The target was a bacterial polymerase nucleotidyl transferase domain-containing protein.

Target sequence: MVRDQLIKTLNQHRTELMQEYGVKSLALFGSVARGDERDGSDVDLLVEFDDRPVGLFHLMATEQRIRDLLGAAKVDLVLRRAVIEELREPIFREAVDVFSTEEMEVSRPSHDGSD

Starting minibinder sequence: QSFERYERVIDEMERIVRRNPEDREQALEAVRFFRRRLRRLRRRGDEGGLDRLYEMMRKFYRNFGFLPNFDALMFPPQ

Backbone model:
Amino acid sequence: MVRDQLIKTLNQHRTELMQEYGVKSLALFGSVARGDERDGSDVDLLVEFDDRPVGLFHLMATEQRIRDLLGAAKVDLVLRRAVIEELREPIFREAVDVFSTEEMEVSRPSHDGSD
Amino acid sequence: QSFERYERVIDEMERIVRRNPEDREQALEAVRFFRRRLRRLRRRGDEGGLDRLYEMMRKFYRNFGFLPNFDALMFPPQ
Repeated sequence: MVRDQLIKTLNQHRTELMQEYGVKSLALFGSVARGDERDGSDVDLLVEFDDRPVGLFHLMATEQRIRDLLGAAKVDLVLRRAVIEELREPIFREAVDVFSTEEMEVSRPSHDGSD
Repeated sequence: QSFERYERVIDEMERIVRRNPEDREQALEAVRFFRRRLRRLRRRGDEGGLDRLYEMMRKFYRNFGFLPNFDALMFPPQ
């Protein structure tokens, strides 16, 4: 599936993304995450960076590298903290994790409604 | 005109960035880049180059301006 292949490719390069670009976590959202993408659909990704200062140019350099790794012309990298409040629950619910350095530290599901 | 619209939006971006202390230096660097690029495009009369500048500004606004509708700022409804 397109989603699974994208996740596989990004994980093959996770060391570079983490070490060279400071990516702390990466997740798919949007049509690719839902599995209803069409030709020309964007690859939408949520990103968190480590504690380094992050501006537009760092975000765009990371996005361009991901675009190159995937061979995809339409990659949209969005800071997790920039998702407006109204969209957080639907986006985070559909999001599919690619990797996270804090996976062990966030072992409990964030939306788990256990009684 | 297109260049004047972009200049106005860049001024608004600067105002927003100056009110937000988080990562302000990195954000002002982006704003200064947008202004330099716009002035170069204007000197050359290169309106085609505005498409790329638009995309960069939109991504900046979305991720660092905390406003949901950059397109409405650039192209206000009638």

Nothing here was measured; all structures and binding outcomes were computed predictions.

The first mutant, Asp23Tyr with Phe33Leu, was predicted to bind far less avidly than the starting design. The binder's loop residue Asp23 had formed a salt bridge with target Arg81, and Phe33 in helix 2 had rested against target Phe57. The mutant could not be placed reliably on the target. Loss of the charge, the aromatic ring or both may have been responsible.

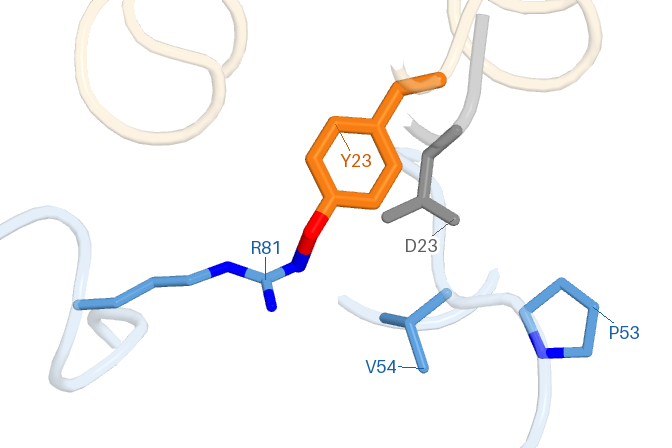
Asp23Tyr near target Pro53, Val54 and Arg81, with the old side chain in gray, the new one in orange and target residues in blue. The close-ups each come from a single predicted structure, whose polar contacts are dashed; the text follows the consensus of the predictions, so the two can differ.

For Glu22Tyr, the predicted binding verdict was neutral. This binder loop position gave up its salt bridge with target Arg81, and the tyrosine lay against the same arginine instead. Aromatic rings pair well with arginine, so one contact plausibly compensated for the other. The starting design remained the current lead.

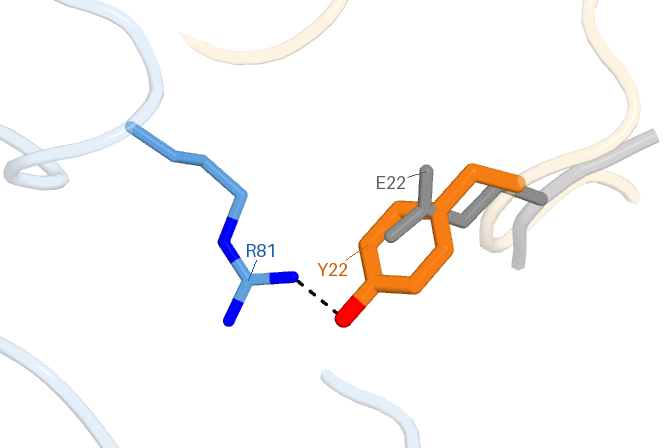
Glu22Tyr beside target Arg81.

Phe64Leu came out as a large loss in predicted binding. In binder helix 3, Phe64 had contacted a hydrophobic patch made of target Gly55, Leu56, Leu59 and Leu79. With leucine, no dependable binding mode emerged, which suggested that a smaller, nonaromatic side chain could not cover this patch adequately.

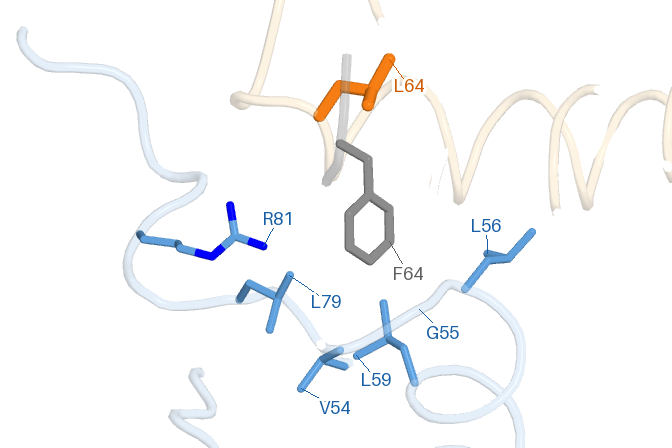
Phe64Leu among target Val54, Gly55, Leu56, Leu59, Leu79 and Arg81.

The mutant carrying Lys59Val and Arg62Trp was modelled as binding much less tightly than the current lead. In helix 3, Lys59 had formed salt bridges with target Glu63 and Asp76, touched target Leu56 and Leu59, and hydrogen-bonded to the target backbone at Leu77. Binder Arg62 had also paired with target Asp76 and leaned on Val78. The mutant's placement was uncertain, and removing both positive charges opposite the acidic residues was a likely cause.

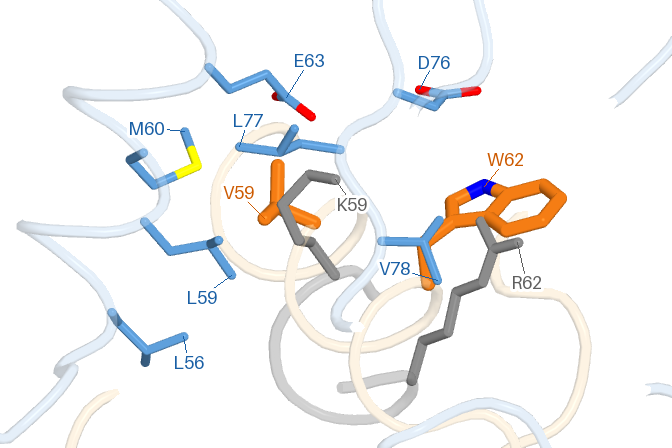
Lys59Val and Arg62Trp with target Leu56, Leu59, Glu63, Asp76, Leu77 and Val78.

Asp23Asn with Ala27Leu was expected to bind more avidly than the current lead. Binder position 23 traded its salt bridge with target Arg81 for contact with target Pro53, while position 27 in helix 2 had no consistent target contact before or after. Binder Gln26 lost touch with target Gly55, and binder Lys59 lost its hydrogen bond to target Leu77 and its packing against Glu63, though its salt bridges remained. These contacts did not readily explain the gain, and neither substitution could be credited alone. Both were carried forward.

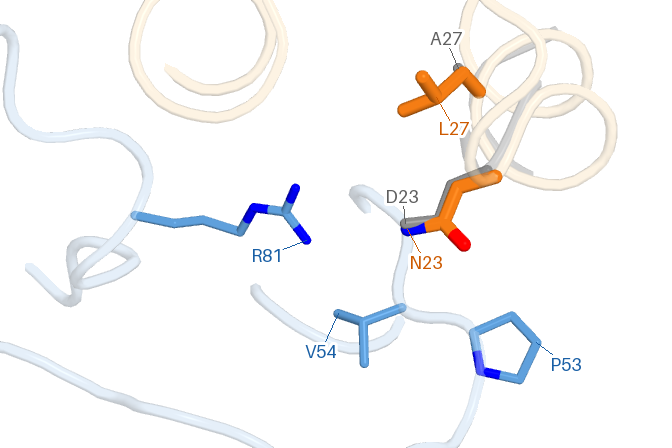
Asp23Asn and Ala27Leu with target Pro53, Val54 and Arg81.

For Lys59Glu with Pro68Glu, the computed binding verdict was strongly unfavorable. Binder Lys59 had paired with target Glu63 and Asp76, whereas the loop residue Pro68 had only grazed target Ile84. No reliable complex was obtained. A glutamate facing two target carboxylates would probably be repelled, although replacing the proline could also have loosened the loop.

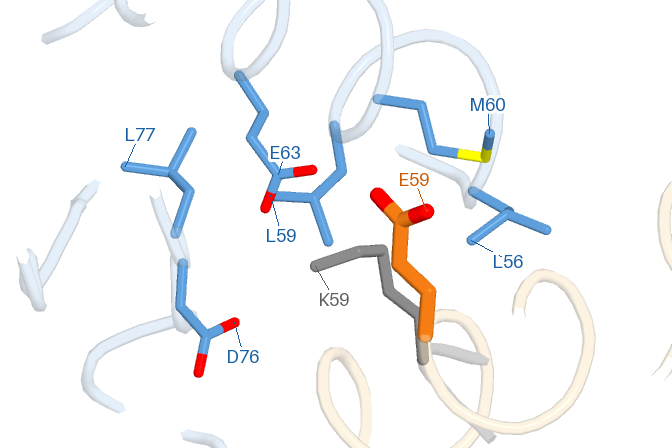
Lys59Glu, overlaid on the earlier design's pose, with target Leu56, Leu59, Glu63 and Asp76.

Arg52Lys came out neutral for predicted binding and was not kept. Arg52 in binder helix 3 had made only glancing contact with target Met60, and the lysine made none that persisted. A swap that preserved the charge at the edge of the interface apparently mattered little.

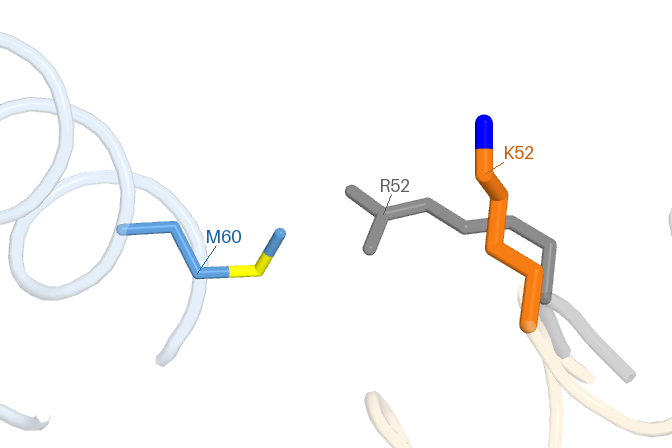
Arg52Lys near target Met60.

The Ala30Met mutant was predicted to bind far less tightly than the current lead. Ala30 in binder helix 2 had sat directly against target Leu56, and with methionine the binder found no well-defined position. The long side chain probably did not fit where the two proteins approached so closely.

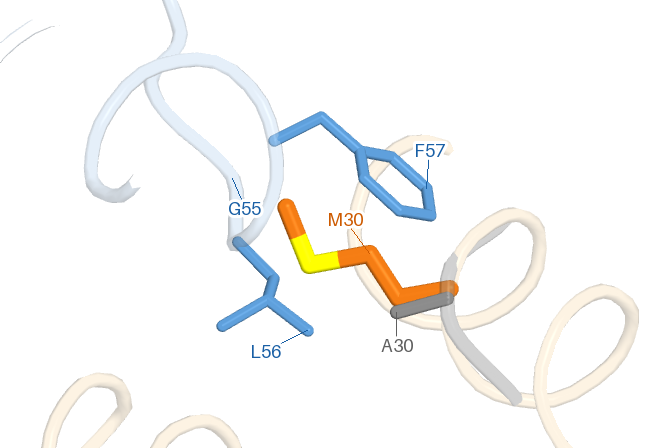
Ala30Met, superimposed on the earlier design's pose, with target Gly55, Leu56 and Phe57.

Ala30Tyr was also expected to bind much less avidly than the current lead. A bulky ring replaced the methyl group that had met target Leu56, and the complex was again unresolved. The result fitted the idea of limited room at this binder position.

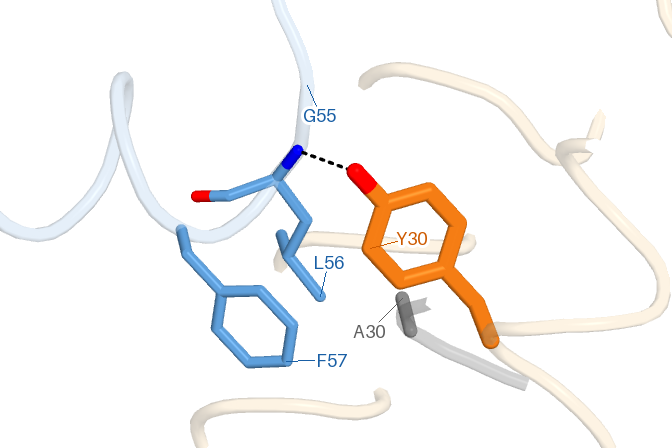
Ala30Tyr beside target Gly55, Leu56 and Phe57.

For Pro21Arg with Phe64Tyr, the predicted binding verdict was strongly unfavorable. Binder loop position 21 had no lasting target contact in either form. Tyr64 hydrogen-bonded to the target backbone at Val54 and Leu56 and still touched Gly55, Leu56 and Leu79, but no longer Leu59. Binder Gln26 shifted from target Pro53 to Gly55, and binder Lys59 regained its bond to target Leu77. The added hydrogen bonds may not have repaid the cost of burying a hydroxyl and losing hydrophobic contact, though an effect of Pro21Arg on the loop could not be excluded.

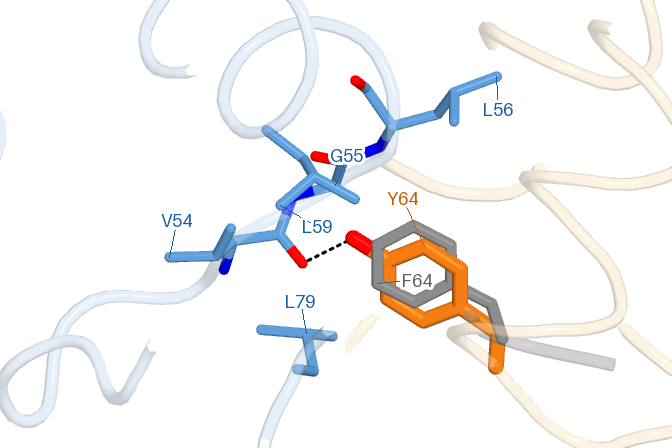
Phe64Tyr among target Val54, Gly55, Leu56, Leu59 and Leu79.

Ala30Asp came out as a gain in predicted binding. The aspartate kept alanine's contact with target Leu56 and added a hydrogen bond to that residue's backbone. Leu56 lay at the start of a helix, where free backbone NH groups tend to welcome a short, negatively charged side chain, something neither methionine nor tyrosine could offer. Binder Met56 also gained contacts with target Leu56 and Phe57, while binder Gln26 and Glu29 lost theirs with target Pro53 and Phe57, respectively. This mutant became the current lead.

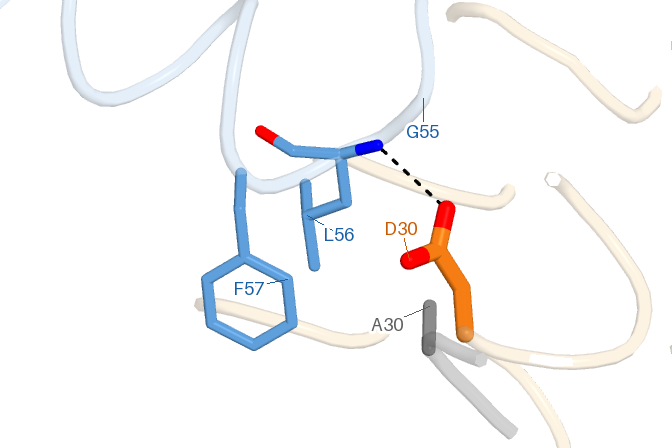
Ala30Asp beside target Gly55, Leu56 and Phe57.

The mutant combining Phe60Tyr and Phe64Leu was modelled as binding far less tightly than the current lead. In binder helix 3, Phe60 had pressed against target Leu56, and Phe64 against target Val54, Gly55, Leu59 and Leu79. No trustworthy arrangement emerged for the mutant. Phe64Leu had already been damaging alone, so little could be learned about Phe60Tyr.

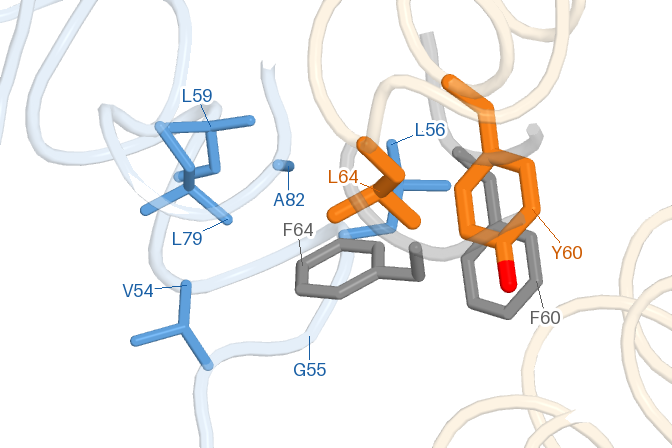
Phe64Leu and Phe60Tyr with target Val54, Gly55, Leu56, Leu59, Leu79 and Ala82.

Phe33Trp with Phe64Trp was predicted to bind more avidly than the current lead. Binder Trp33 retained the contact with target Phe57. Trp64 still met target Gly55, Leu59 and Leu79, and touched Leu56 in place of Val54. The broader rings may have covered the hydrophobic surface more fully, but their separate contributions were unknown. Both substitutions were carried forward.

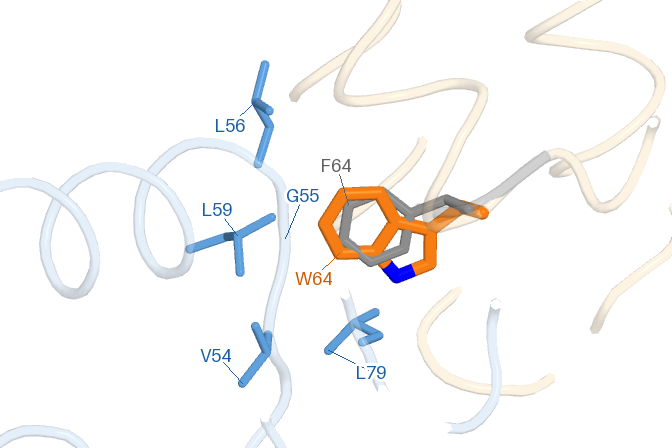
Phe64Trp among target Val54, Gly55, Leu56, Leu59 and Leu79.

For Leu27Gln with Asp30Ile, the computed binding verdict was strongly unfavorable. Binder Leu27 had only brushed target Val54 and Gly55, whereas Asp30 had nestled against target Gly55 and Leu56 and bonded to the latter's backbone. The mutant had no clear binding mode. Isoleucine's branched, nonpolar side chain could not form that bond, making it the likelier culprit, although it was not tested alone.

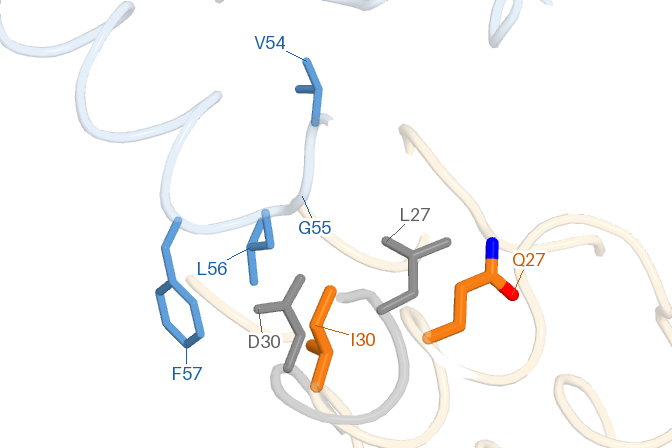
Asp30Ile and Leu27Gln with target Val54, Gly55, Leu56 and Phe57.

Met56Phe registered as a loss in predicted binding. Met56 in binder helix 3 had reached target Leu56, Phe57 and Met60, but phenylalanine reached only Met60. Binder Phe66 also lost contact with target Ala82. The flexible methionine seemed to follow this surface better than a rigid ring could.

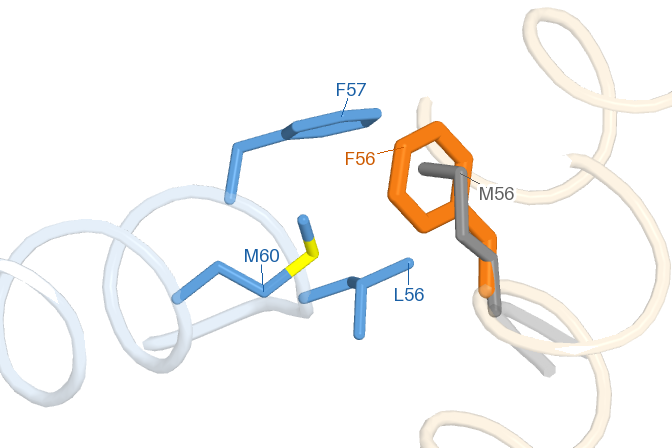
Met56Phe facing target Leu56, Phe57 and Met60.

The mutant with Leu27Phe and Lys59Phe was expected to bind much less tightly than the current lead. Binder Leu27 had been marginal to the interface, while Lys59 had lain along target Leu56, Leu59 and Met60 and formed salt bridges with Glu63 and Asp76. As with the other mutants lacking this lysine, the complex could not be modelled with confidence. The lost charge pairing was a plausible common cause, but each of those mutants carried a second substitution.

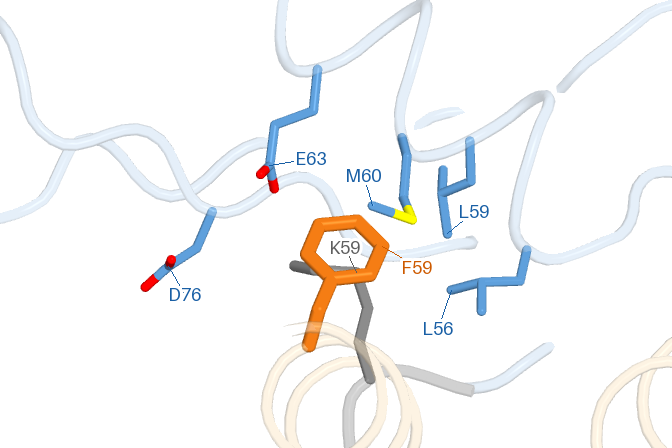
Lys59Phe with target Leu56, Leu59, Met60, Glu63 and Asp76.

Asn23Arg with Asp30Val was predicted to bind far less avidly than the current lead. In that lead, binder Asn23 touched target Pro53 and hydrogen-bonded to the backbone of Val54, while binder Asp30 bonded to the backbone of target Leu56. The mutant's position was left in doubt. Valine's side chain could not accept a hydrogen bond and arginine was much longer than asparagine, so both backbone contacts may have suffered.

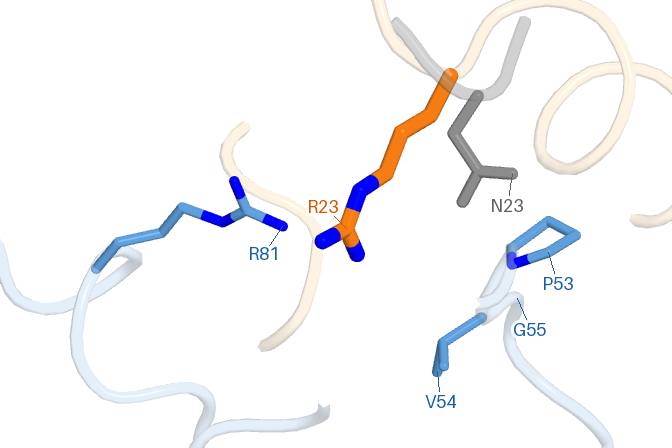
Asn23Arg, overlaid on the earlier design's pose, with target Pro53, Val54, Gly55 and Arg81.

For Asp30Asn with Arg62Tyr, the predicted binding verdict was strongly unfavorable. Binder Asn30 preserved the contact and backbone hydrogen bond with target Leu56 but lost Gly55, and binder Tyr62 lay against target Val78 instead of forming a salt bridge with Asp76. Binder Gln26 regained target Gly55 and binder Lys59 its bond to target Leu77, while binder Met56 and Phe66 lost target Phe57 and Ala82, respectively. Since the hydrogen bond at position 30 survived, the result suggested that charge mattered at one or both substituted positions.

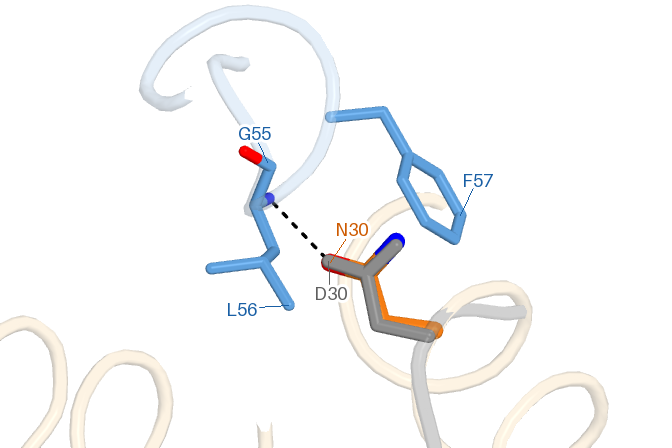
Asp30Asn beside target Gly55, Leu56 and Phe57.

Glu29Ala with Arg37Glu came out neutral for predicted binding and was not adopted. Neither of these positions in binder helix 2 engaged the target consistently before or after, which probably explained their tolerance of charge changes. Binder Phe66 lost its contact with target Ala82 at no evident cost.

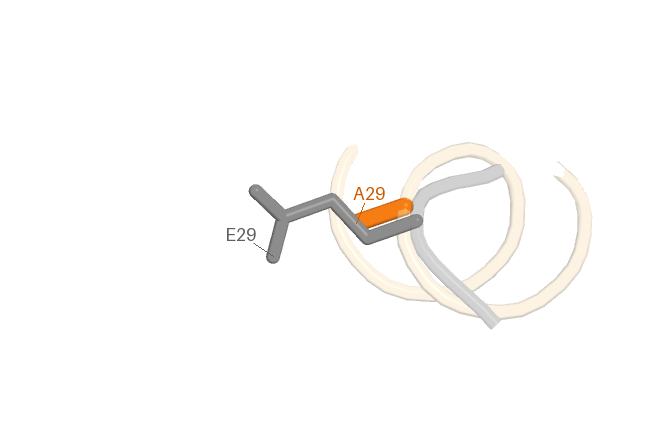
Glu29Ala, with no target residue close enough to be drawn.

The best design overall was the lead established by Phe33Trp and Phe64Trp, which also carried Asp23Asn, Ala27Leu and Ala30Asp. Its predicted binding was far better than that of the starting design, and its interface was modelled with confidence.

Final sequence: QSFERYERVIDEMERIVRRNPENREQLLEDVRWFRRRLRRLRRRGDEGGLDRLYEMMRKFYRNWGFLPNFDALMFPPQ

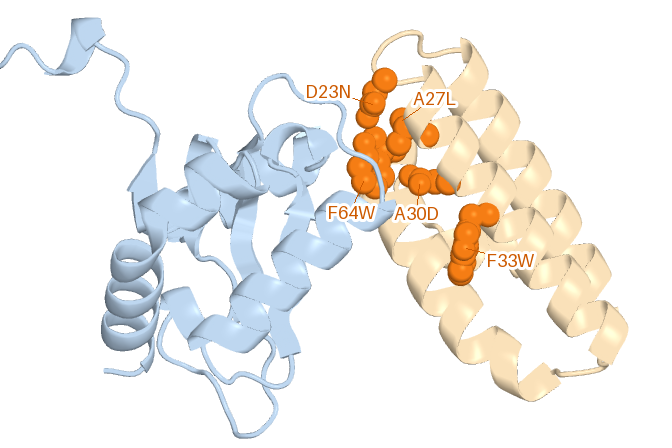
The whole final complex, with the target in pale blue, the binder in pale orange and side chains that differ from the start as orange spheres.

Taken together, the predictions favored a binder that covered the target's hydrophobic surface at Leu56, Phe57, Leu59, Met60 and Leu79. Large aromatic side chains suited binder positions 33 and 64, with the tryptophan pair doing best, and flexible methionine was preferred to phenylalanine at 56. Binder Phe34, Phe60 and Asn63 completed this surface, with Asn63 also bonding to the backbone of target Leu79, although none of the three was tested alone.

Around that core, the predictions favored short polar side chains that could reach the target backbone: aspartate at binder position 30 for target Leu56 and, less certainly, asparagine at 23 for target Val54. They also favored keeping binder Lys59 and Arg62 opposite the acidic patch of target Glu63 and Asp76, on the evidence of double mutants. Binder positions 22, 29, 37 and 52 tolerated the substitutions tried. The choices to avoid, by these predictions, were bulky or branched hydrophobic residues at 30, leucine and possibly tyrosine at 64, phenylalanine at 56, and removal of the positive charges at 59 and 62.